# Substitutions in an antibody Fv modelled against ThiS

The target was the sulfur carrier protein ThiS from Gammaproteobacteria: MEVLVNGETKQVSSDTLQSLLKELAFEGDFAVAVNSEFVPRSLYAEQAIQSGDQIDVLSPIAGG

The starting Fv, numbered sequentially along each chain, was: VH: EVQLVQSGAEVKKPGESLKISCKGSGYGLDIPGFAWVRQMPGKGLEWMGMIFEEYGATRYSPSFQGQVTISADKSITTAYLQWSSLKASDTAMYYCARGLGPGVGLLAYWGQGTLVTVSS VL: DIVMTQTPLSSPVTLGQPASISCRSSQSLLNSNGINQLSWLQQRPGQPPRLLIYKASNRVSGVPDRFSGSGAGTDFTLKISRVEAEDVGVYYCMQGFTVLNTFGGGTKVEIK

Computed backbone of the complex, before any changes:
């Protein structure tokens, strides 16, 4: 499926936020918003991901 | 009720450092993070960045990335905006804001502003 | 960055007459849940900004019903049905579609 991650189009196979973050190799202490709403870490496994979803990942390290 | 109280006005010289604060109080368990907003004299609002204080996670506007540091102390519900070396062009009003619930960009609560004047 | 363009820059209005402020975004603010992530702020002279409208059309509690928001996608409007003296100030649209928020340039409403 196709999603937006920090404004970039990504092709992903994951259908939960937890699996998507693992697939894209996000590490460390980060915060995540899905479709303009922050998702608590305890709910990552329950947060469904659909085609067209917008995902914003915030981290302490702004590497890029 | 949620209140945001900012530190007092500052008069500084170019090259000096500065750290200003924004303390939140009231019922804030469902409020996502702190945003900082600049307003230069006679100009509009500019979103500088935000911090989700629970994890120290930040996002900066490209115009401010590397120009300021946003930090927080979650134990006292306080966000900070910091310059290592002020410029005269940093003269502005600085506001902090918090959202209404988990929504991004629902800046419902605003501090009173901190006026920073940088002049030689 | 999502660019937000407001018109007009200045809106002088006779007391009791309507005012209309336009905001256009460089991309759609409609998310996959069907929600337009557009807010309107008011800044009275010498005061911090105040949230008036969120999600394009929802008034914040305590905001007079003479303020209304409309629009979708890339085109949004704030209307004041009958301008009062207390409505003088600068109005900003703001997108909350991404965590990297952006403001419009502002529209000054003043009494002529």
């Amino acid at each position: 499926m196709e999603v937006l991650v920090n404004g970039e189009t990504k092709q992903v196979s994951s259908d939960t936020l937890q699996s998507l973050l693992k697939e894209l190799a996000f590490e460390g202490d980060f915060a995540v918003a899905v479709n303009s709403e922050f998702v608590p870490r305890s709910l990552y496994a329950e947060q469904a991901i659909q085609s067209g979803d917008q995902i914003d990942v915030l981290s302490p390290i702004a590497g890029g | 009720e949620v209140q945001l109280v900012q530190s007092g006005a500052e008069v500084k010289k170019p090259g000096e450092s500065l750290k200003i604060s924004c303390k939140g109080s009231g019922y804030g368990l469902d409020i996502p993070g702190f945003a900082w907003v600049r307003q230069m004299p006679g100009k509009g609002l500019e979103w500088m960045g935000m911090i989700f204080e629970e994890y120290g996670a930040t996002r900066y506007s490209p115009s401010f990335q590397g120009q300021v540091t946003i930090s927080a102390d979650k134990s006292i519900t306080t966000a900070y905006l910091q310059w290592s070396s002020l410029k005269a062009s940093d003269t502005a009003m600085y506001y902090c804001a918090r959202g209404l619930g988990p929504g991004v960009g629902l800046l419902a609560y605003w501090g009173q502003g901190t006026l920073v004047t940088v002049s030689s | 960055d999502i660019v937000m363009t407001q018109t007009p820059l200045s809106s002088p209005v006779t007391l009791g007459q309507p005012a209309s402020i336009s905001c256009r975004s460089s991309q759609s603010l409609l998310n996959s849940n069907g929600i337009n992530q557009l807010s309107w702020l008011q800044q009275r002279p010498g005061q911090p900004p105040r949230l008036l409208i969120y999600k394009a059309s929802n008034r914040v509690s305590g905001v007079p019903d003479r303020f209304s928001g409309s629009g979708a996608g890339t085109d949004f409007t704030l209307k004041i049905s009958r301008v009062e003296a207390e409505d003088v100030g600068v109005y900003y649209c703001m997108q909350g579609f991404t965590v990297l928020n952006t403001f419009g340039g502002g529209t000054k409403v003043e009494i002529k």

All structures and effects on binding were computed rather than measured, and may be mistaken.

## CDR-H2 and the target's strands

The first mutant, VH Thr58Phe, was level with the starting design by the score. Threonine had only grazed target Leu58 and Ser59, whereas phenylalanine lay against target Pro60 and formed a main-chain hydrogen bond with Ser59. However, VH Arg59 lost its bond to the backbone of target Val57, perhaps cancelling the gain. The starting design remained the running best.

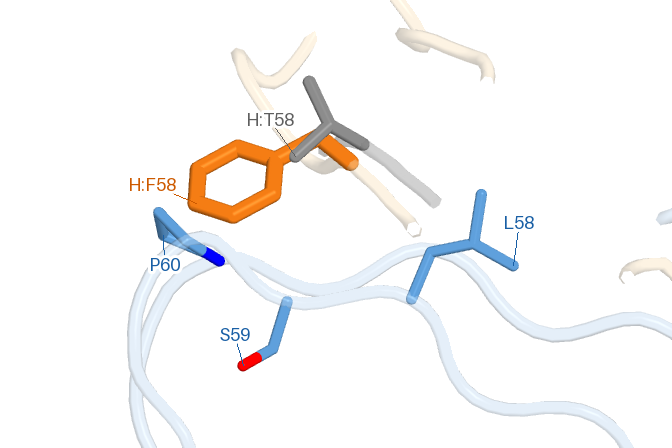
VH Thr58Phe, with the old side chain in gray, the new in orange, and target Leu58, Ser59 and Pro60 in blue. Each close-up shows one of several predicted models, with close polar atoms joined by dashes; the description keeps to bonds found in a majority of the models.

VH Phe52Ser was computed to be neutral and was not kept. The ring had rested on target Ala31 and Phe38, while the small serine merely brushed target Ile61. Several neighboring contacts disappeared, but VH Tyr55 reached target Phe38 and VH Glu53 met Ile61, which may have compensated.

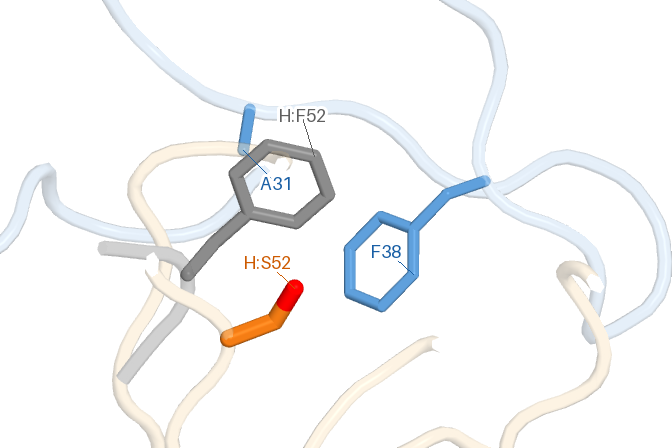
VH Phe52Ser with target Ala31 and Phe38.

VH Tyr55Leu underperformed the running best in silico. Tyrosine had contacted target Ala31 and Arg41; leucine kept Ala31 but exchanged Arg41 for target Phe30. An aromatic ring bearing a hydroxyl probably suited the arginine better than a shorter aliphatic group did.

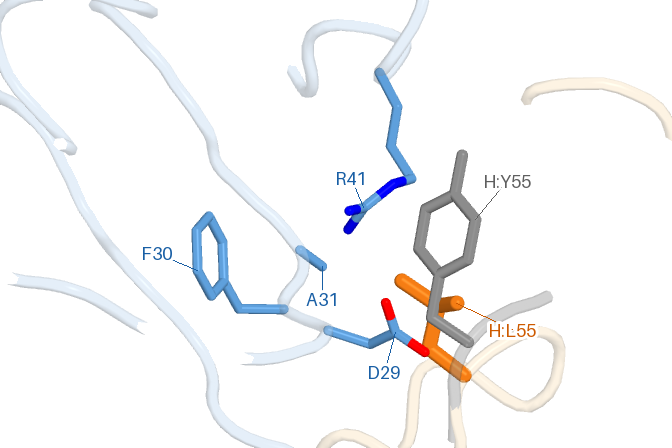
VH Tyr55Leu with target Phe30, Ala31 and Arg41.

## Around target Gln54 and Asn6

VL Phe97Leu made no appreciable difference to the score and was set aside. Leucine preserved the backbone hydrogen bond to target Ser36 but gave up the bond and packing with target Gln54, and VH Arg59 lost its bond to target Val57. The ring therefore seemed dispensable.

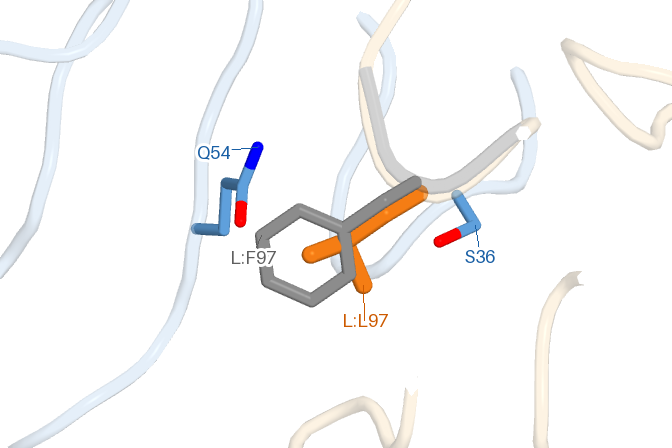
VL Phe97Leu with target Ser36 and Gln54.

The VH Arg59Thr mutant was expected to be a weaker binder than the running best. Arginine had hydrogen-bonded to target Asn6 and the backbone of target Val57 while lying along target Leu58. Threonine retained only the Leu58 contact. A new contact between VH Ala57 and target Ser59 apparently could not replace a long, positively charged donor.

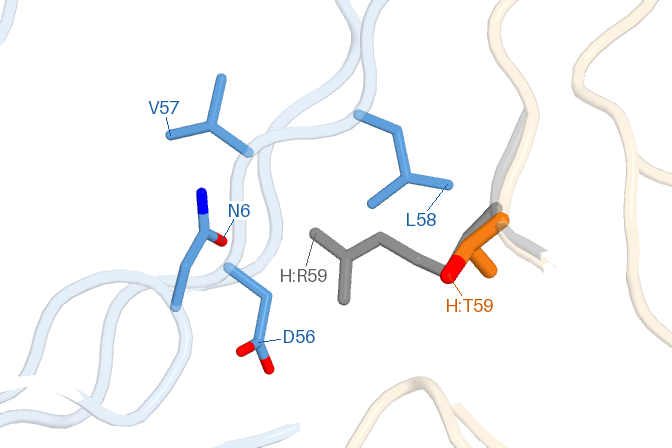
VH Arg59Thr with target Asn6, Asp56, Val57 and Leu58.

## The surface around target Phe38

VH Pro102Lys outperformed the starting design in silico and became the running best. Both residues made the same main-chain hydrogen bond with target Phe38, and the only added contact lay elsewhere, between VL Ser32 and target Gly52. Lysine may have complemented the negative charge of nearby target Glu37 or relaxed the loop, although no salt bridge appeared.

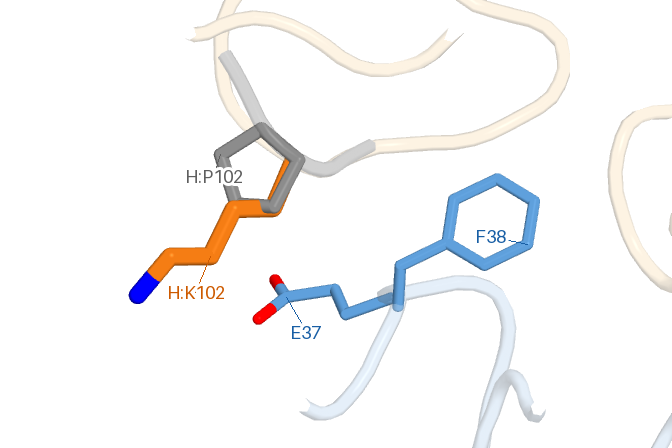
VH Pro102Lys with target Glu37 and Phe38.

On this new background, VH Phe52Arg was computed to be unfavorable. Arginine touched target Ala31 and Phe38 just as phenylalanine had, so the contacts alone did not explain the result. A plausible cost was the partial burial of a charge against nonpolar side chains.

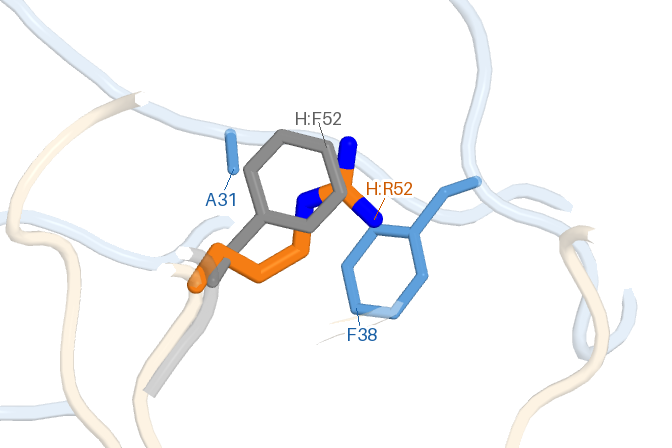
VH Phe52Arg with target Ala31 and Phe38.

## The VL loops

VL Val99His was far inferior to the running best by the score. Valine had sat against target Asp56 and Leu58, its backbone hydrogen-bonded to Asp56. The mutant could not be placed reliably on the target, so its contacts were unknown. The larger, polar imidazole may not have fitted the space that valine occupied.

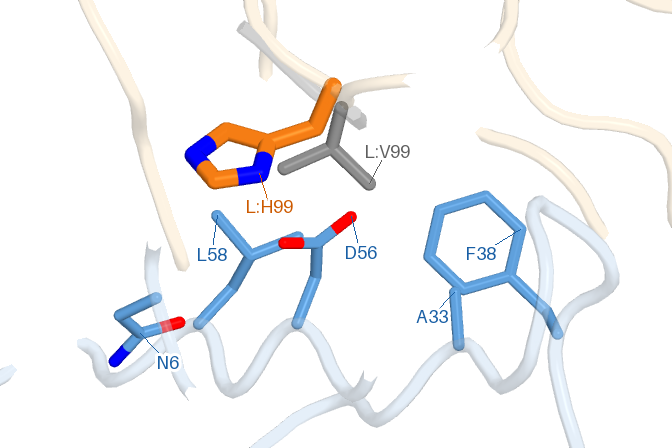
VL Val99His with target Asn6, Ala33, Phe38, Asp56 and Leu58.

With VL Phe97His, the Fv was expected to be a weaker binder. In the running best, phenylalanine leaned on target Leu4 and Gln54. Histidine lost that packing, though its backbone still bonded to target Ser36 and now also to Gln54. Elsewhere, VL Gln37 gained a bond to the backbone of target Asn35, and VH Val104 lost its packing against Ser36. Since leucine had been tolerated, the position seemed to prefer a hydrophobic side chain.

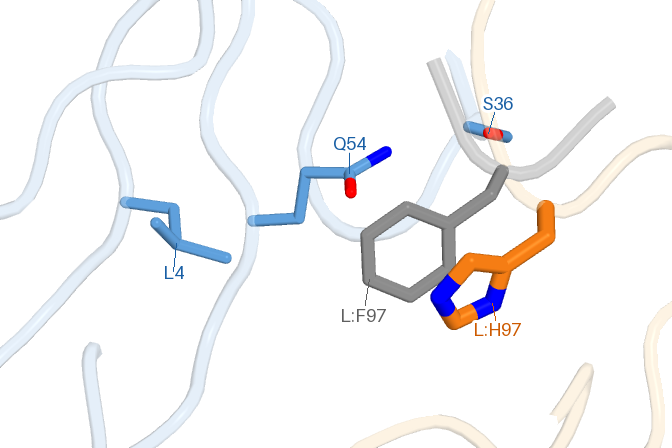
VL Phe97His with target Leu4, Ser36 and Gln54.

VL Asn33Asp performed about as well as the running best in silico and was not retained. Asparagine's hydrogen bond to target Gln50 vanished, and aspartate scarcely reached target Asn35. In possible compensation, VL Asn31 gained bonds to target Asn35 and Ser36, and VL Lys55 formed a salt bridge with target Glu37.

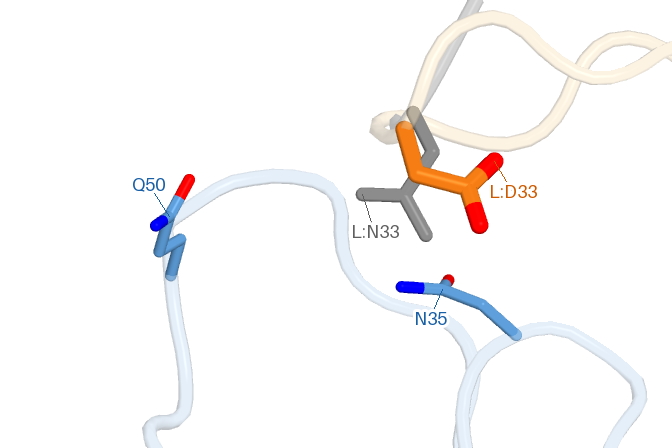
VL Asn33Asp with target Asn35 and Gln50.

## The target's C-terminal strand and tail

VH Thr58His was computed to be neutral, leaving the running best unchanged. Where threonine had made only glancing contacts, histidine bonded to the backbone of target Ser59 and Ala62 and lay against target Pro60, Ala62 and Gly64. CDR-L1 meanwhile gained a bond to target Asn35 but lost contacts with target Gln50 and Gly52. As with phenylalanine here, more contact near the tail brought no net advantage.

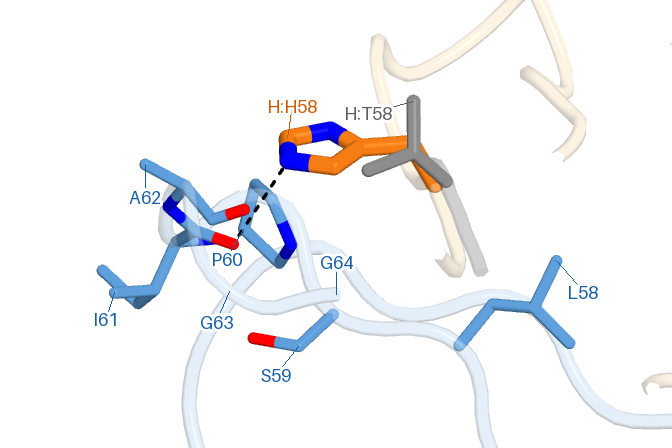
VH Thr58His with target residues Leu58 to Gly64.

The VH Arg59Gln mutant underperformed in silico. In the running best, arginine formed a salt bridge with target Asp56, which neutral glutamine could not reproduce, although it still touched target Leu58. Contacts also shifted around VH Tyr55 and the VL loops, but the parallel with threonine pointed to the lost charge.

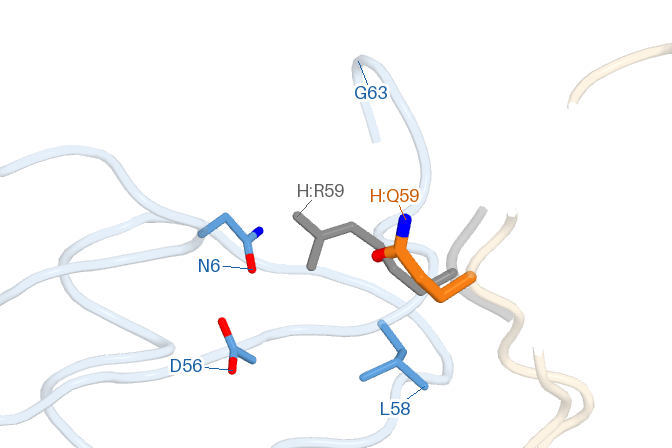
VH Arg59Gln with target Asn6, Asp56 and Leu58.

## CDR-H3 beside target Ser36 and Glu37

VH Gly103Asn was superior by the score and joined VH Lys102 in the running best. Like glycine, asparagine only skimmed target Ser36 and Glu37, so its own contacts offered no explanation. The effect may have been indirect: VH Phe52, Tyr55 and Arg59 gained packing against target Leu58, Phe38 and Asn6, respectively. At the same time, VH Met50 and Val104 lost contact with Phe38, and VL Val99 with Leu58.

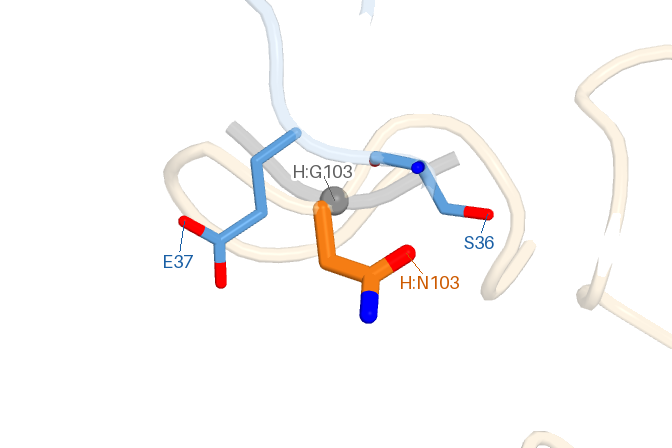
VH Gly103Asn with target Ser36 and Glu37.

## CDR-H2 around target Leu58 and Ile61

VH Phe52Leu roughly matched the new running best in silico and was not adopted. Leucine lost the contact with target Ala31 but kept those with target Phe38 and Leu58, suggesting that an aliphatic group could serve this nonpolar patch as well as a ring.

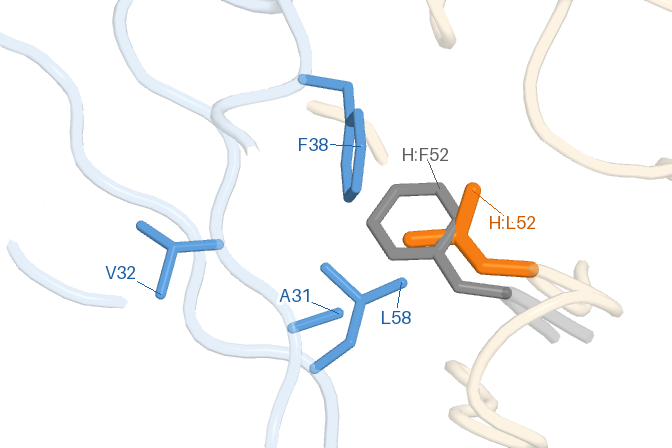
VH Phe52Leu with target Ala31, Phe38 and Leu58.

The VH Arg59Lys mutant was expected to bind about as strongly as the running best, and arginine stayed. Lysine remained against target Leu58 without arginine's contacts to target Asn6 or its salt bridge to target Asp56. Given that both neutral replacements had underperformed, a positive charge near Asp56 may have mattered more than any particular bond.

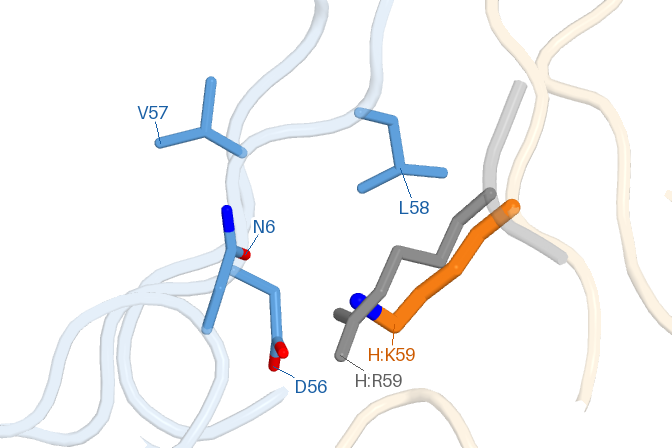
VH Arg59Lys with target Asn6, Asp56 and Leu58.

VH Phe52Ile was computed to be favorable and was carried into the running best. Isoleucine kept the contacts with target Ala31 and Phe38 but not target Leu58, while VH Gly56 gained a main-chain hydrogen bond with target Ile61. The compact, β-branched side chain may have let the loop settle against the target in a way that leucine had not.

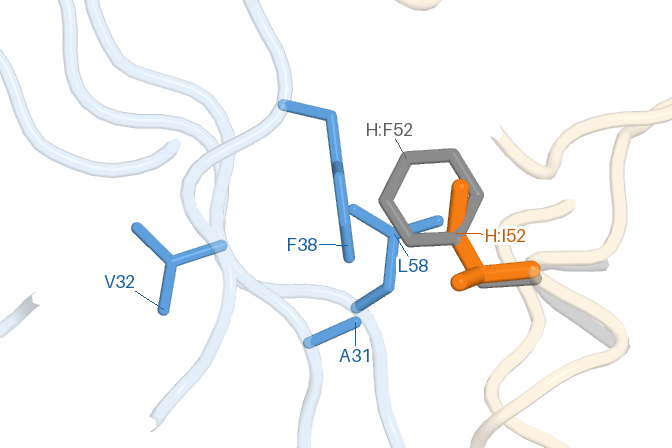
VH Phe52Ile with target Ala31, Phe38 and Leu58.

VH Gly56Asp left the score essentially unchanged and was not kept. The main-chain bond with target Ile61 persisted and aspartate added packing against that residue, while VH Ala57 lost contact with target Phe30. The bond evidently did not require glycine.

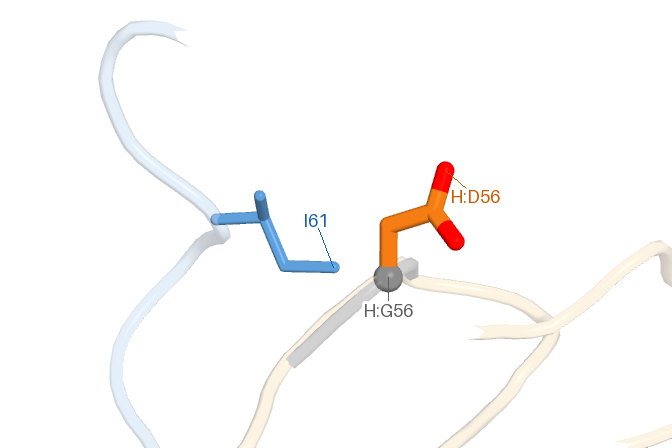
VH Gly56Asp with target Ile61.

## The interface as a whole

The best design overall carried VH Phe52Ile, Pro102Lys and Gly103Asn. It was far superior to the starting design by the score, and its interface was predicted with confidence.

Its sequence was: VH: EVQLVQSGAEVKKPGESLKISCKGSGYGLDIPGFAWVRQMPGKGLEWMGMIIEEYGATRYSPSFQGQVTISADKSITTAYLQWSSLKASDTAMYYCARGLGKNVGLLAYWGQGTLVTVSS VL: DIVMTQTPLSSPVTLGQPASISCRSSQSLLNSNGINQLSWLQQRPGQPPRLLIYKASNRVSGVPDRFSGSGAGTDFTLKISRVEAEDVGVYYCMQGFTVLNTFGGGTKVEIK

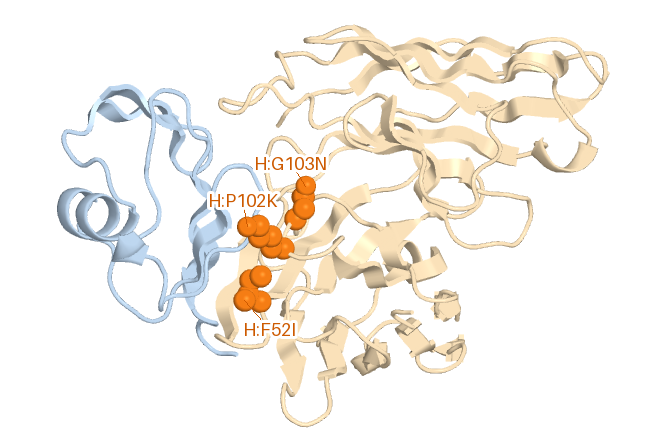
The final complex, with ThiS in pale blue, the Fv in pale orange and the side chains that differ from the start as orange spheres.

The predictions favored a binder that covered the nonpolar surface of target Ala31, Phe38 and Leu58 and surrounded it with backbone hydrogen bonds. In the final model, these bonds joined VH Gly56, Thr58, Lys102 and Val104 to target Ile61, Ser59, Phe38 and Ser36, respectively. The backbone of CDR-L3 also engaged target Ser36 and Asp56.

Among the side chains tried, the predictions favored isoleucine at VH 52, tyrosine at VH 55 beside target Arg41, and arginine or lysine at VH 59 near target Asp56. They preferred lysine at VH 102, which rested against target Glu37 in the final model, and, for less evident reasons, asparagine at VH 103. In VL, they favored a hydrophobic residue at 97 and the compact valine at 99.

They disfavored arginine at VH 52, leucine at VH 55, neutral polar residues at VH 59, and histidine at VL 97 or, above all, VL 99. Larger side chains at VH 56 and 58 added contacts toward the target's tail but no predicted affinity.